Scientist: The target is an archaeal ChsH2 rubredoxin-like zinc ribbon domain-containing protein, possibly just one domain of it: MNFDTELENGNFIVAECKHCQKIVWPPSDFCNKCFRDVSWRKGAHEGKIIEFSRKNDSYFCLIEIEKSIRLIGKLSRGIPVEGQQVKIEKCGIENKNYNFEISLL

The starting nanobody, numbered sequentially along its chain, is: QVQLQESGGGLVQAGGSLRLSCVASGRTFGSDLSVWFRQAPGKERKFVAAIIGTELHYAESVKGRFTISRDNAKNTVHLQMNSLKPEDTAVYYCHSQDFSLMKQYWGKGTQVTVSS

In silico complex, binder last:
């Protein structure tokens, strides 16, 4: 399973260590705590806003998913508030960068 | 864009020593994660040693015999292998992670053969 390939296809997946069950973030083929194999599964799409900033006409939010995943999502509609729940609507790769579009819940 | 190249492998008798090097080109090694893995014929790739920041980690089978180190000025990670045993025979792979870019990189591997 390849994180980049799945993300390009719009599939958000996460790695879990087969030994310690830790979510491995950033994603990797092995656990960065015990260095054992991982298994891959669909990641949760709901999360909460930790912080945000405005760039041009959009908000870019640092969000937390499953208590251990941190990623930047682009919010095109609405005004974010810290702690607000959000959902990943789309994901992919743009210009070799991971791209997540989110909406407020 | 980052390319990893291992060197320093070869044939050595049991009890001997080898020093592997892994040189990064393209972007500078960060202080993130560098790892050595090895793969014996017909077996799965297994962890050998890792350096993350200032922390060093070793597989139990190599602890006390192998030392991982990093030279940031030369963009190089080393694996000093002492007291080599026939069971250390494998292709050794360099692996690197950049946490900010969320990218991982693998080298092509270098063969280590330890004769009894």
């Amino acid at each position: 399973m390849n994180f980049d390939t799945e993300l390009e296809n719009g599939n958000f997946i996460v790695a879990e260590c087969k030994h310690c069950q830790k979510i491995v973030w950033p994603p990797s083929d092995f656990c960065n705590k015990c260095f054992r194999d991982v298994s891959w599964r669909k990641g949760a799409h709901e999360g909460k806003i930790i912080e945000f900033s405005r760039k041009n006409d959009s908000y870019f939010c640092l969000i937390e998913i499953e208590k251990s995943i941190r990623l930047i999502g682009k919010l095109s509609r609405g005004i974010p508030v810290e702690g607000q729940q959000v959902k990943i609507e789309k994901c992919g790769i743009e210009n070799k960068n991971y791209n997540f579009e989110i909406s407020l819940l | 864009q980052v390319q990893l190249q291992e060197s320093g492998g070869g044939l050595v008798q049991a009890g001997g020593s080898l020093r592997l090097s892994c040189v990064a080109s393209g972007r500078t090694f960060g202080s993130d994660l560098s790892v050595w893995f090895r793969q014996a014929p017909g077996k799965e790739r297994k962890f050998v040693a890792a350096i993350i920041g200032t922390e060093l980690h070793y597989a139990e089978s190599v602890k006390g015999r192998f030392t991982i180190s990093r030279d940031n000025a030369k963009n190089t990670v080393h694996l000093q292998m002492n007291s080599l045993k026939p069971e250390d025979t494998a292709v050794y792979y360099c692996h690197s992670q950049d946490f900010s870019l969320m990218k991982q990189y693998w080298g092509k591997g270098t063969q280590v053969t330890v004769s009894s």

Colleague: All the structures and changes in binding here are computed predictions, not measurements.

Scientist: Binder Val35, in CDR1, rests against the target's Phe30. Does p.Val35Phe improve predicted binding over the starting design?

Colleague: No, predicted binding declines. No reliable bound structure emerges, so I can only infer that the ring is too bulky for the space valine occupies.

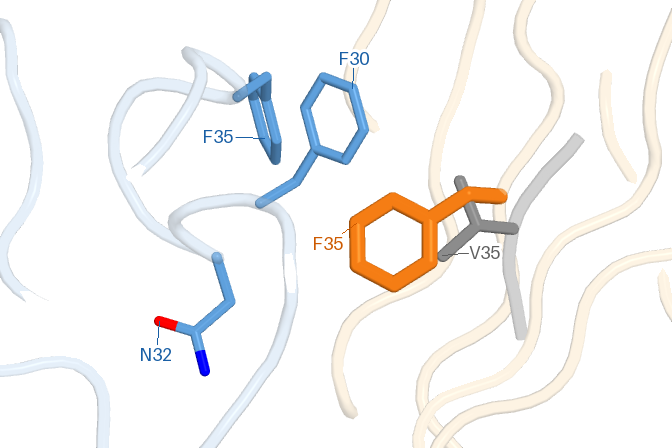
The edit p.Val35Phe near target Phe30, Asn32 and Phe35, with the old side chain gray, the new one orange and target residues blue. Dashes in these pictures mark polar contacts in a single prediction; the text follows the consensus of the predictions, so the two can differ.

Scientist: In CDR3, Met102 lies against target Trp25, Pro26 and Tyr98 and makes a backbone hydrogen bond with Tyr98, while Lys103 forms a salt bridge with target Asp4. How would affinity compare with p.Met102Phe/p.Lys103Met?

Colleague: Predicted affinity is much lower, and the binder's placement is uncertain. Methionine cannot form the salt bridge, and a rigid ring may fit poorly at 102, but the two effects can't be separated.

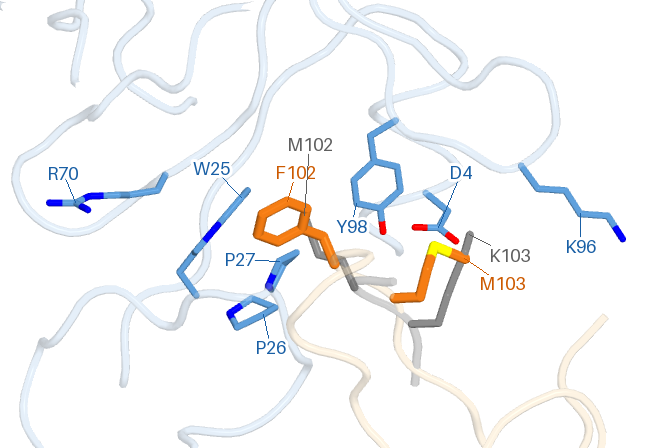
The edits p.Met102Phe/p.Lys103Met with target Asp4, Trp25, Pro26 and Tyr98.

Scientist: Take p.Met102Leu alone, facing that same Trp25, Pro26 and Tyr98 patch. Which binds more strongly, the variant or the starting design?

Colleague: Neither; they are predicted to be equivalent. Leucine keeps the packing and the backbone hydrogen bond, so a similarly sized hydrophobic side chain seems to serve equally well. Met102 stays.

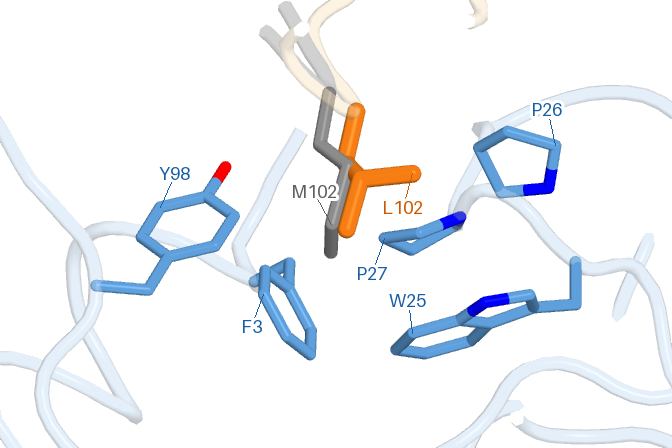
The edit p.Met102Leu beside target Trp25, Pro26, Pro27 and Tyr98.

Scientist: Also in CDR3, Leu101 has no lasting target contact, and Gln104 hydrogen-bonds to target Asp29. Does p.Leu101Lys/p.Gln104Glu improve binding?

Colleague: No, predicted binding falls sharply, with no dependable complex to inspect. Glutamate would put a negative charge beside Asp29, a plausible cause, though the lysine could contribute too.

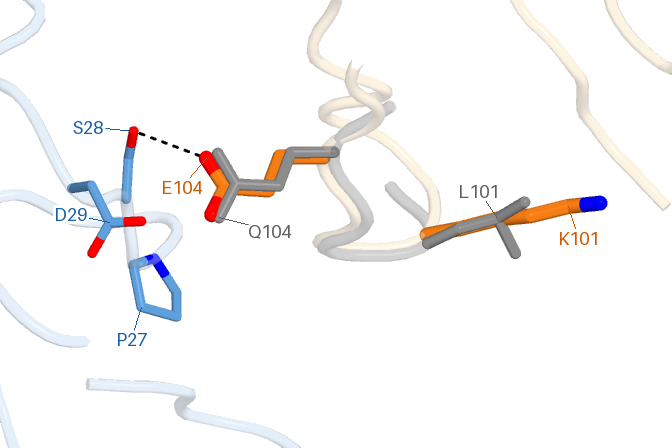
The edits p.Leu101Lys/p.Gln104Glu with target Pro27, Ser28 and Asp29.

Scientist: Imagine p.Ser100Thr/p.Met102Glu. Ser100 makes no steady contact, while Met102 covers the target's Trp25, Pro26 and Tyr98. How would affinity compare?

Colleague: It is expected to be lower. The bound arrangement is unclear, but burying a carboxylate against nonpolar rings is usually costly. The threonine's share is unknown.

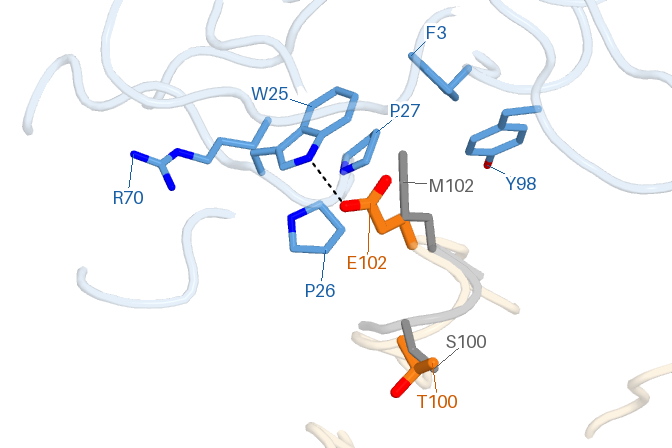
The edits p.Ser100Thr/p.Met102Glu near target Trp25, Pro26 and Tyr98.

Scientist: Ala50, in CDR2, touches the target's Phe35. How does p.Ala50Val rank against the starting design?

Colleague: The starting design is predicted to bind far more strongly, and the variant finds no convincing placement. Alanine probably leaves room for the target's ring that a branched side chain takes away.

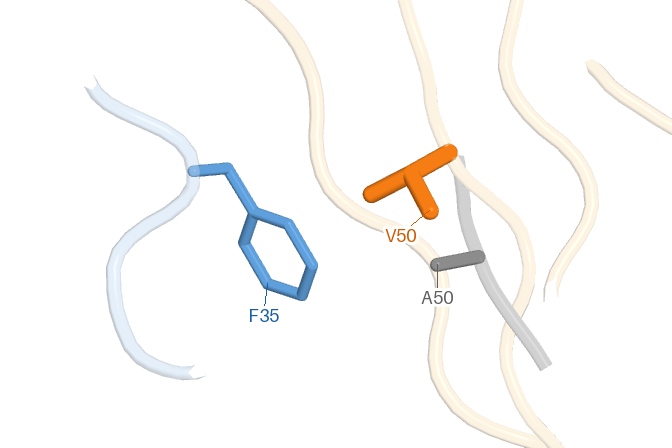
The edit p.Ala50Val beside target Phe35.

Scientist: His57, also in CDR2, leans on that same target Phe35. Does p.His57Lys improve binding?

Colleague: Yes, predicted binding improves, making this the best design so far. Lysine still lies against Phe35, and binder Ile52 joins it. Binder Gln97 gains a hydrogen bond to target Asn32, and Gln104 packs against Asp29. A long, flexible, positively charged side chain can suit an aromatic face, and may let its neighbours settle closer.

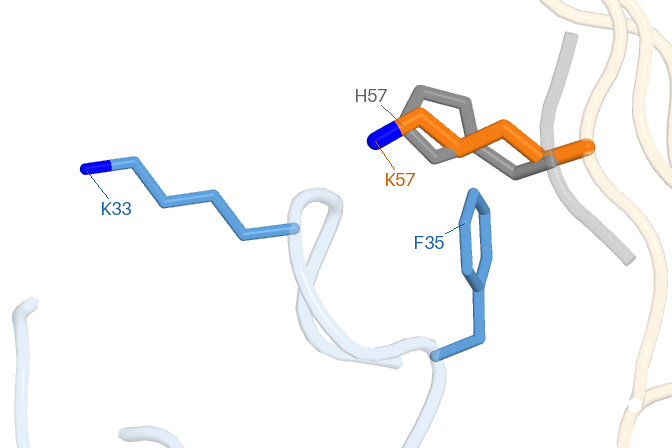
The edit p.His57Lys with target Lys33 and Phe35.

Scientist: Leu33, in CDR1, only grazes target Asn32 and Phe35. With Lys57 in place, how would p.Leu33Tyr affect affinity?

Colleague: Predicted affinity is lower. Tyrosine packs against Asn32, and framework Arg45 reaches target Phe30. However, CDR3 loses three contacts with the target: His95 with Phe30, Gln97's hydrogen bond with Asn32, and Met102 with Pro27. The larger ring may gain its contact by displacing that loop.

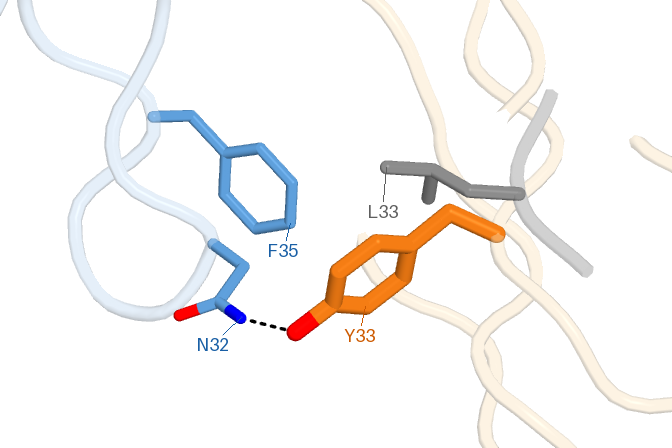
The edit p.Leu33Tyr beside target Asn32 and Phe35.

Scientist: In CDR3, Gln97 hydrogen-bonds to target Ser28 and Asn32, while binder Asp98 has no consistent contact. Rank p.Gln97Leu/p.Asp98Ser against the best design so far.

Colleague: The variant appears stronger in the predictions, and both edits carry forward. Leu97 trades the hydrogen bonds for packing against Pro26 and Ser28, and Ser98 brushes Pro26. Binder Leu33 now rests on Asn32, though Ile52, His95 and Met102 each lose a contact. Nonpolar packing on the proline could help, as could removing the acid; the pair doesn't tell us which.

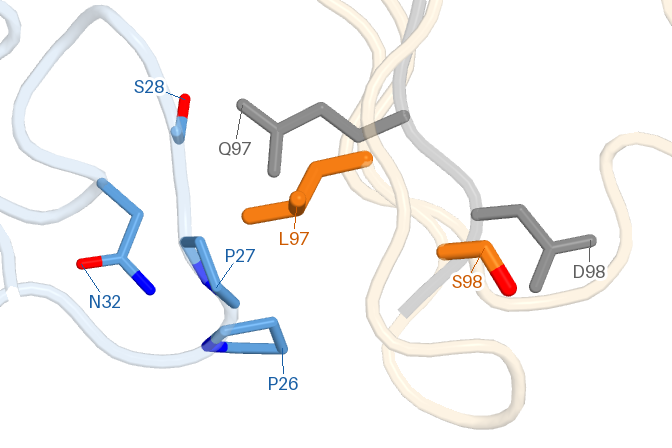
The edits p.Gln97Leu/p.Asp98Ser with target Pro26, Pro27, Ser28 and Asn32.

Scientist: That new Ser98 makes only light contact with target Pro26. Does p.Ser98Glu improve binding?

Colleague: No, predicted binding declines. Glutamate finds no steady partner, and neighbouring Leu97 comes away from target Ser28. An acid here may unsettle the loop, which suggests that losing Asp98 could have been part of the earlier gain.

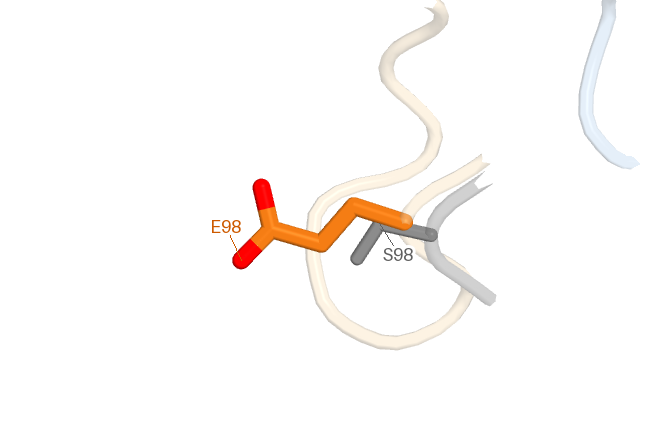
The edit p.Ser98Glu, with no target residue close enough to be drawn.

Scientist: Binder Leu33 now sits against target Asn32 and Phe35. How would a version with p.Leu33Gln compare?

Colleague: Its predicted affinity is roughly unchanged. Glutamine hydrogen-bonds to Asn32. Binder Val35 shifts from target Phe35 to Phe30, while Ile52 regains Phe35 and His95 regains Phe30. These changes seem to balance, so a medium-sized polar residue is tolerated here. Leu33 stays.

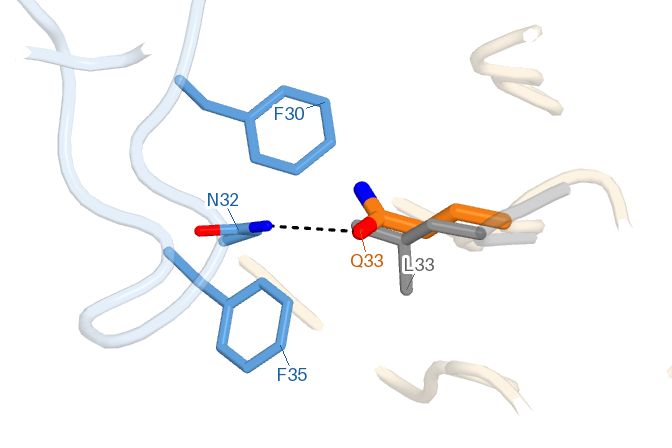
The edit p.Leu33Gln with target Phe30, Asn32 and Phe35.

Scientist: Phe99, in CDR3, lies against target Pro26. Which binds more strongly, p.Phe99Ile or the best design so far?

Colleague: The best design so far is predicted to be stronger. Isoleucine still touches Pro26, so the contacts alone don't explain it. Aromatic faces often stack well on proline, and isoleucine may be a poorer substitute.

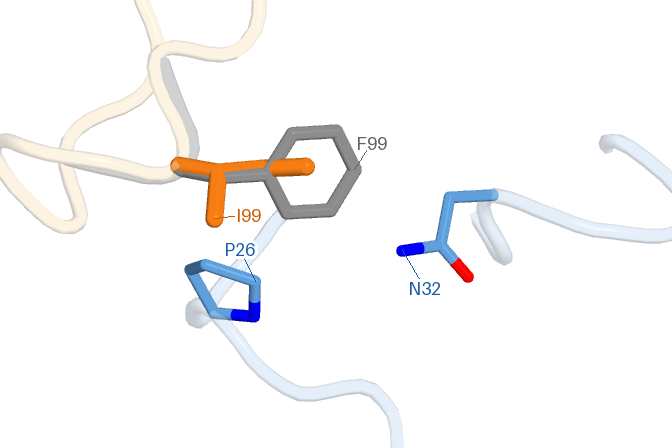
The edit p.Phe99Ile near target Pro26 and Asn32.

Scientist: Leu97 packs against target Pro26 and Ser28. Does p.Leu97Asn improve binding?

Colleague: No, predicted binding drops steeply. Asparagine only skims Pro27 and Ser28. It seems to give up leucine's nonpolar packing without the reach to make the hydrogen bonds glutamine had.

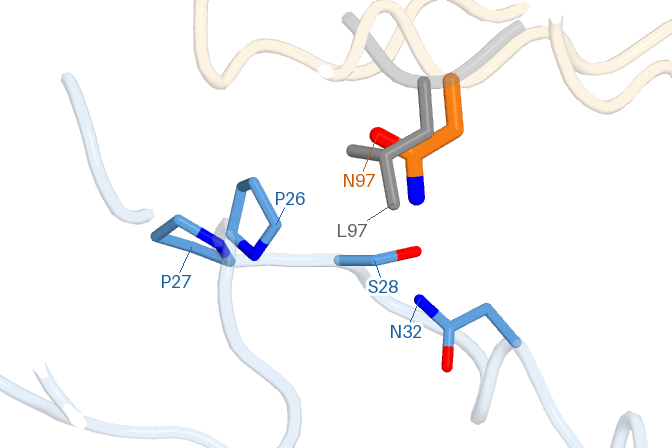
The edit p.Leu97Asn with target Pro26, Pro27, Ser28 and Asn32.

Scientist: Leu97 and Phe99 both touch target Pro26, and Leu97 also meets Ser28. What would p.Leu97Phe/p.Phe99Glu do to affinity?

Colleague: Predicted affinity is far lower, with no trustworthy bound structure. Phenylalanine may crowd position 97, and glutamate replaces a nonpolar ring with a charge beside the proline. Either or both could be responsible.

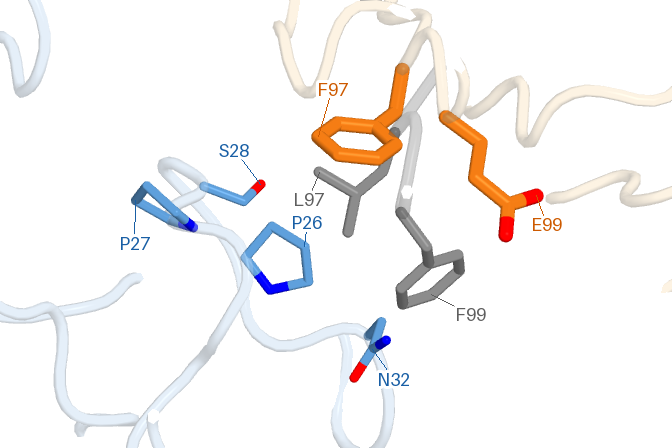
The edits p.Leu97Phe/p.Phe99Glu near target Pro26, Pro27, Ser28 and Asn32.

Scientist: Lys103 pairs with target Asp4 and rests on target Tyr98. How does p.Lys103Arg rank against the best design so far?

Colleague: They look equivalent in the predictions. Arginine stays on Tyr98 but swaps the salt bridge for a hydrogen bond to the target's Lys96 backbone. Met102 loses its packing and hydrogen bond with Tyr98, while binder Lys57 gains a bond to the target's Lys33 backbone. The gains may offset the losses, and Lys103 stays.

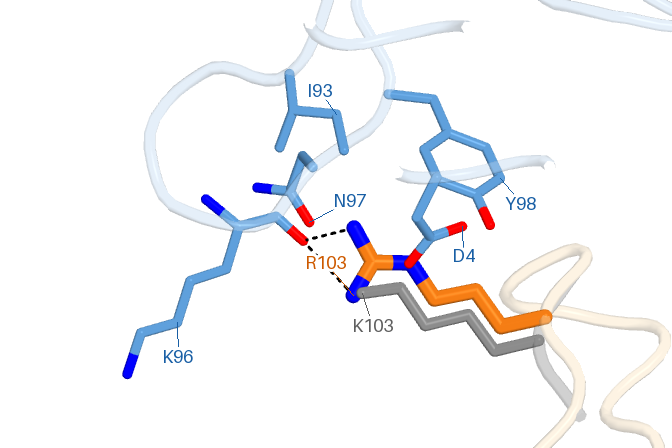
The edit p.Lys103Arg with target Asp4, Lys96 and Tyr98.

Scientist: Back at Leu97, against target Pro26 and Ser28, does p.Leu97Thr improve binding?

Colleague: No, predicted binding declines, though less than with asparagine. Threonine hardly reaches either residue. Met102 also stops packing against target Tyr98, and Gln104 against Asp29. Threonine is probably too short to fill the site and steady the loop.

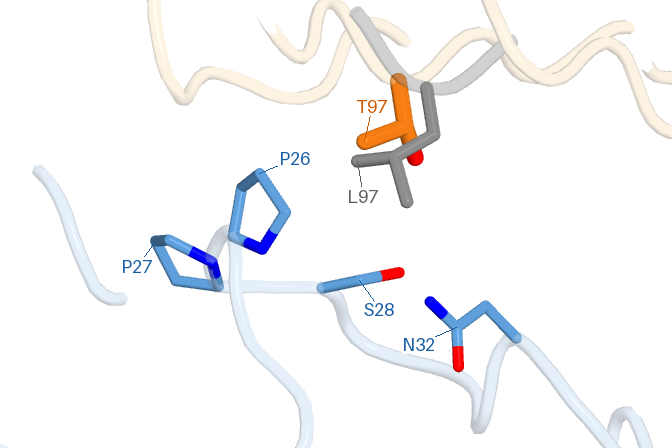
The edit p.Leu97Thr with target Pro26, Pro27, Ser28 and Asn32.

Scientist: Gln104 now packs against and hydrogen-bonds with target Ser28 and Asp29, including the Asp29 backbone. How would affinity compare with p.Gln104Glu alone?

Colleague: It is predicted to be much lower. Glutamate keeps a hydrogen bond to Ser28 and touches target Met1, but loses the bonds to Asp29 and sits close to its negative charge. Framework Trp106 also loses its bond to Asp29, and Leu97 leaves Ser28; a new Lys57 bond to the target's Lys33 backbone doesn't compensate. The shape is nearly unchanged, so repulsion and the lost amide donor are the likely causes. This edit could also account for the earlier drop alongside p.Leu101Lys.

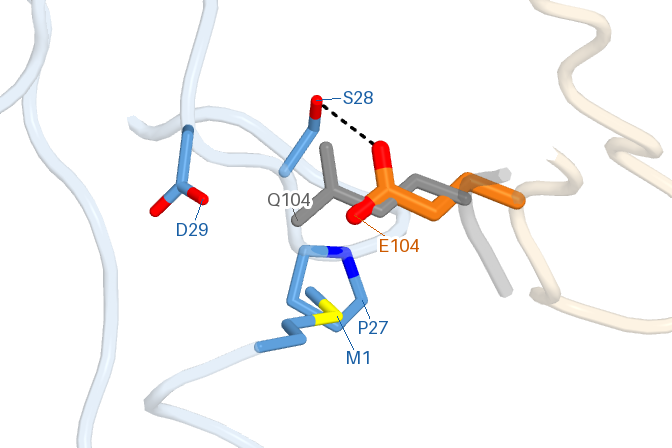
The edit p.Gln104Glu with target Met1, Pro27, Ser28 and Asp29.

Scientist: Met102 covers target Trp25, Pro26 and Tyr98, with its backbone hydrogen bond to Tyr98. Which is stronger, p.Met102Ile or the best design so far?

Colleague: The variant is predicted to be stronger and becomes the best design so far. Isoleucine keeps those contacts and adds Pro27, though binder Leu33 loses touch with target Phe35. Leucine made no difference in the starting design, so the benefit may come from isoleucine's branching near the backbone, although the surrounding binder has also changed since then.

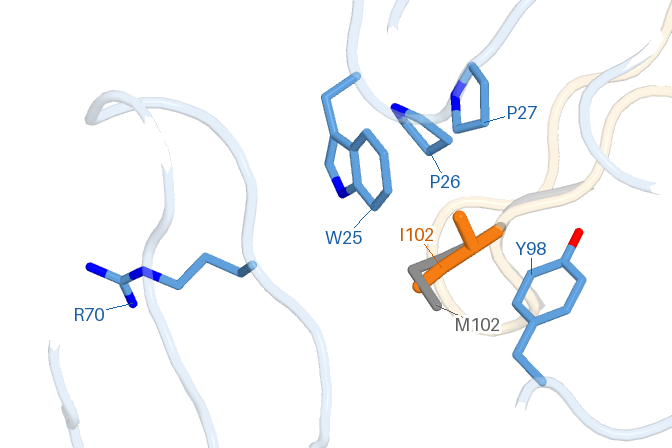
The edit p.Met102Ile with target Trp25, Pro26, Pro27 and Tyr98.

Scientist: Beside Ile102, Lys103 forms the salt bridge with target Asp4 and both packs against and hydrogen-bonds to target Tyr98. Does p.Lys103Arg improve binding in this setting?

Colleague: No, here predicted binding declines. Arginine keeps its Tyr98 contacts and again trades Asp4 for the Lys96 backbone. Ile102 stops packing against Tyr98, and Gln104 against Asp29, while Leu33 regains target Phe35. This time Lys57 gains no hydrogen bond, which may be why a previously neutral edit now carries a cost.

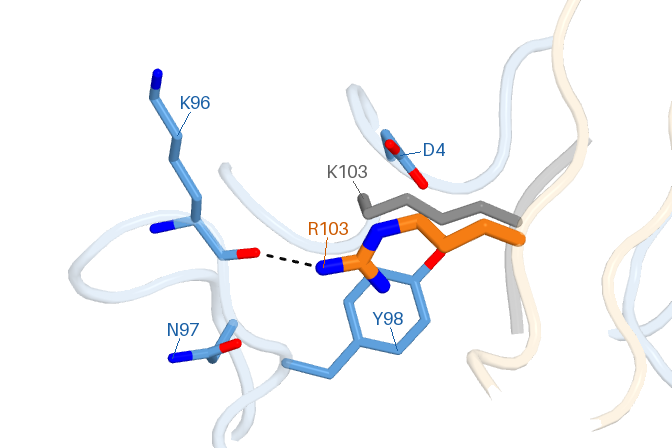
The edit p.Lys103Arg, in the Ile102 design, with target Asp4, Lys96, Asn97 and Tyr98.

Scientist: Which design is best overall?

Colleague: The one carrying p.His57Lys/p.Gln97Leu/p.Asp98Ser/p.Met102Ile. It is predicted to bind far better than the starting design, with moderate confidence in its modelled interface. Its sequence is: QVQLQESGGGLVQAGGSLRLSCVASGRTFGSDLSVWFRQAPGKERKFVAAIIGTELKYAESVKGRFTISRDNAKNTVHLQMNSLKPEDTAVYYCHSLSFSLIKQYWGKGTQVTVSS

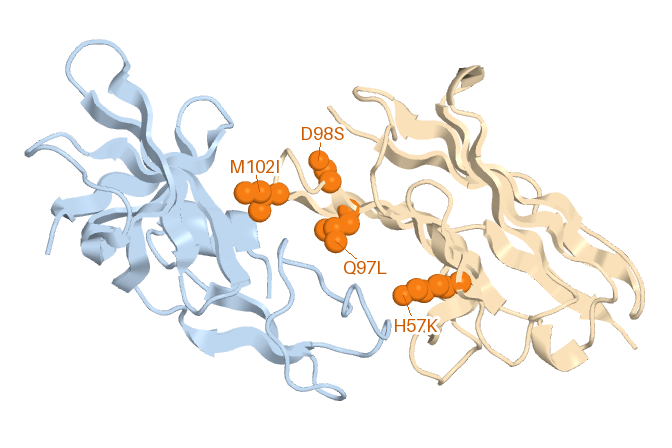
The whole final complex, with the target pale blue, the binder pale orange and the side chains that differ from the start as orange spheres.

Scientist: What does this target want from a binder?

Colleague: The predictions favor a closely fitting nonpolar CDR3 over the target's Trp25, Pro26, Pro27 and Tyr98: leucine at binder position 97, an aromatic ring at 99 and isoleucine at 102. Beside these, they favor Lys103 to pair with target Asp4, a neutral Gln104 to hydrogen-bond with Ser28 and Asp29, and serine over glutamate at binder position 98.

Around the target's Phe35, they favor keeping binder Val35 and Ala50 small, with lysine at 57. Framework Phe47 also meets that ring, while Phe37, Arg45 and Trp106 cover target Phe30, though none of these framework positions is varied. Binder position 33 accepts leucine or glutamine.

The changes to avoid, by these predictions, are extra bulk at binder positions 33, 35 and 50, short polar side chains at 97, and negative charge in this stretch of CDR3, above all at 104, facing the target's Asp29.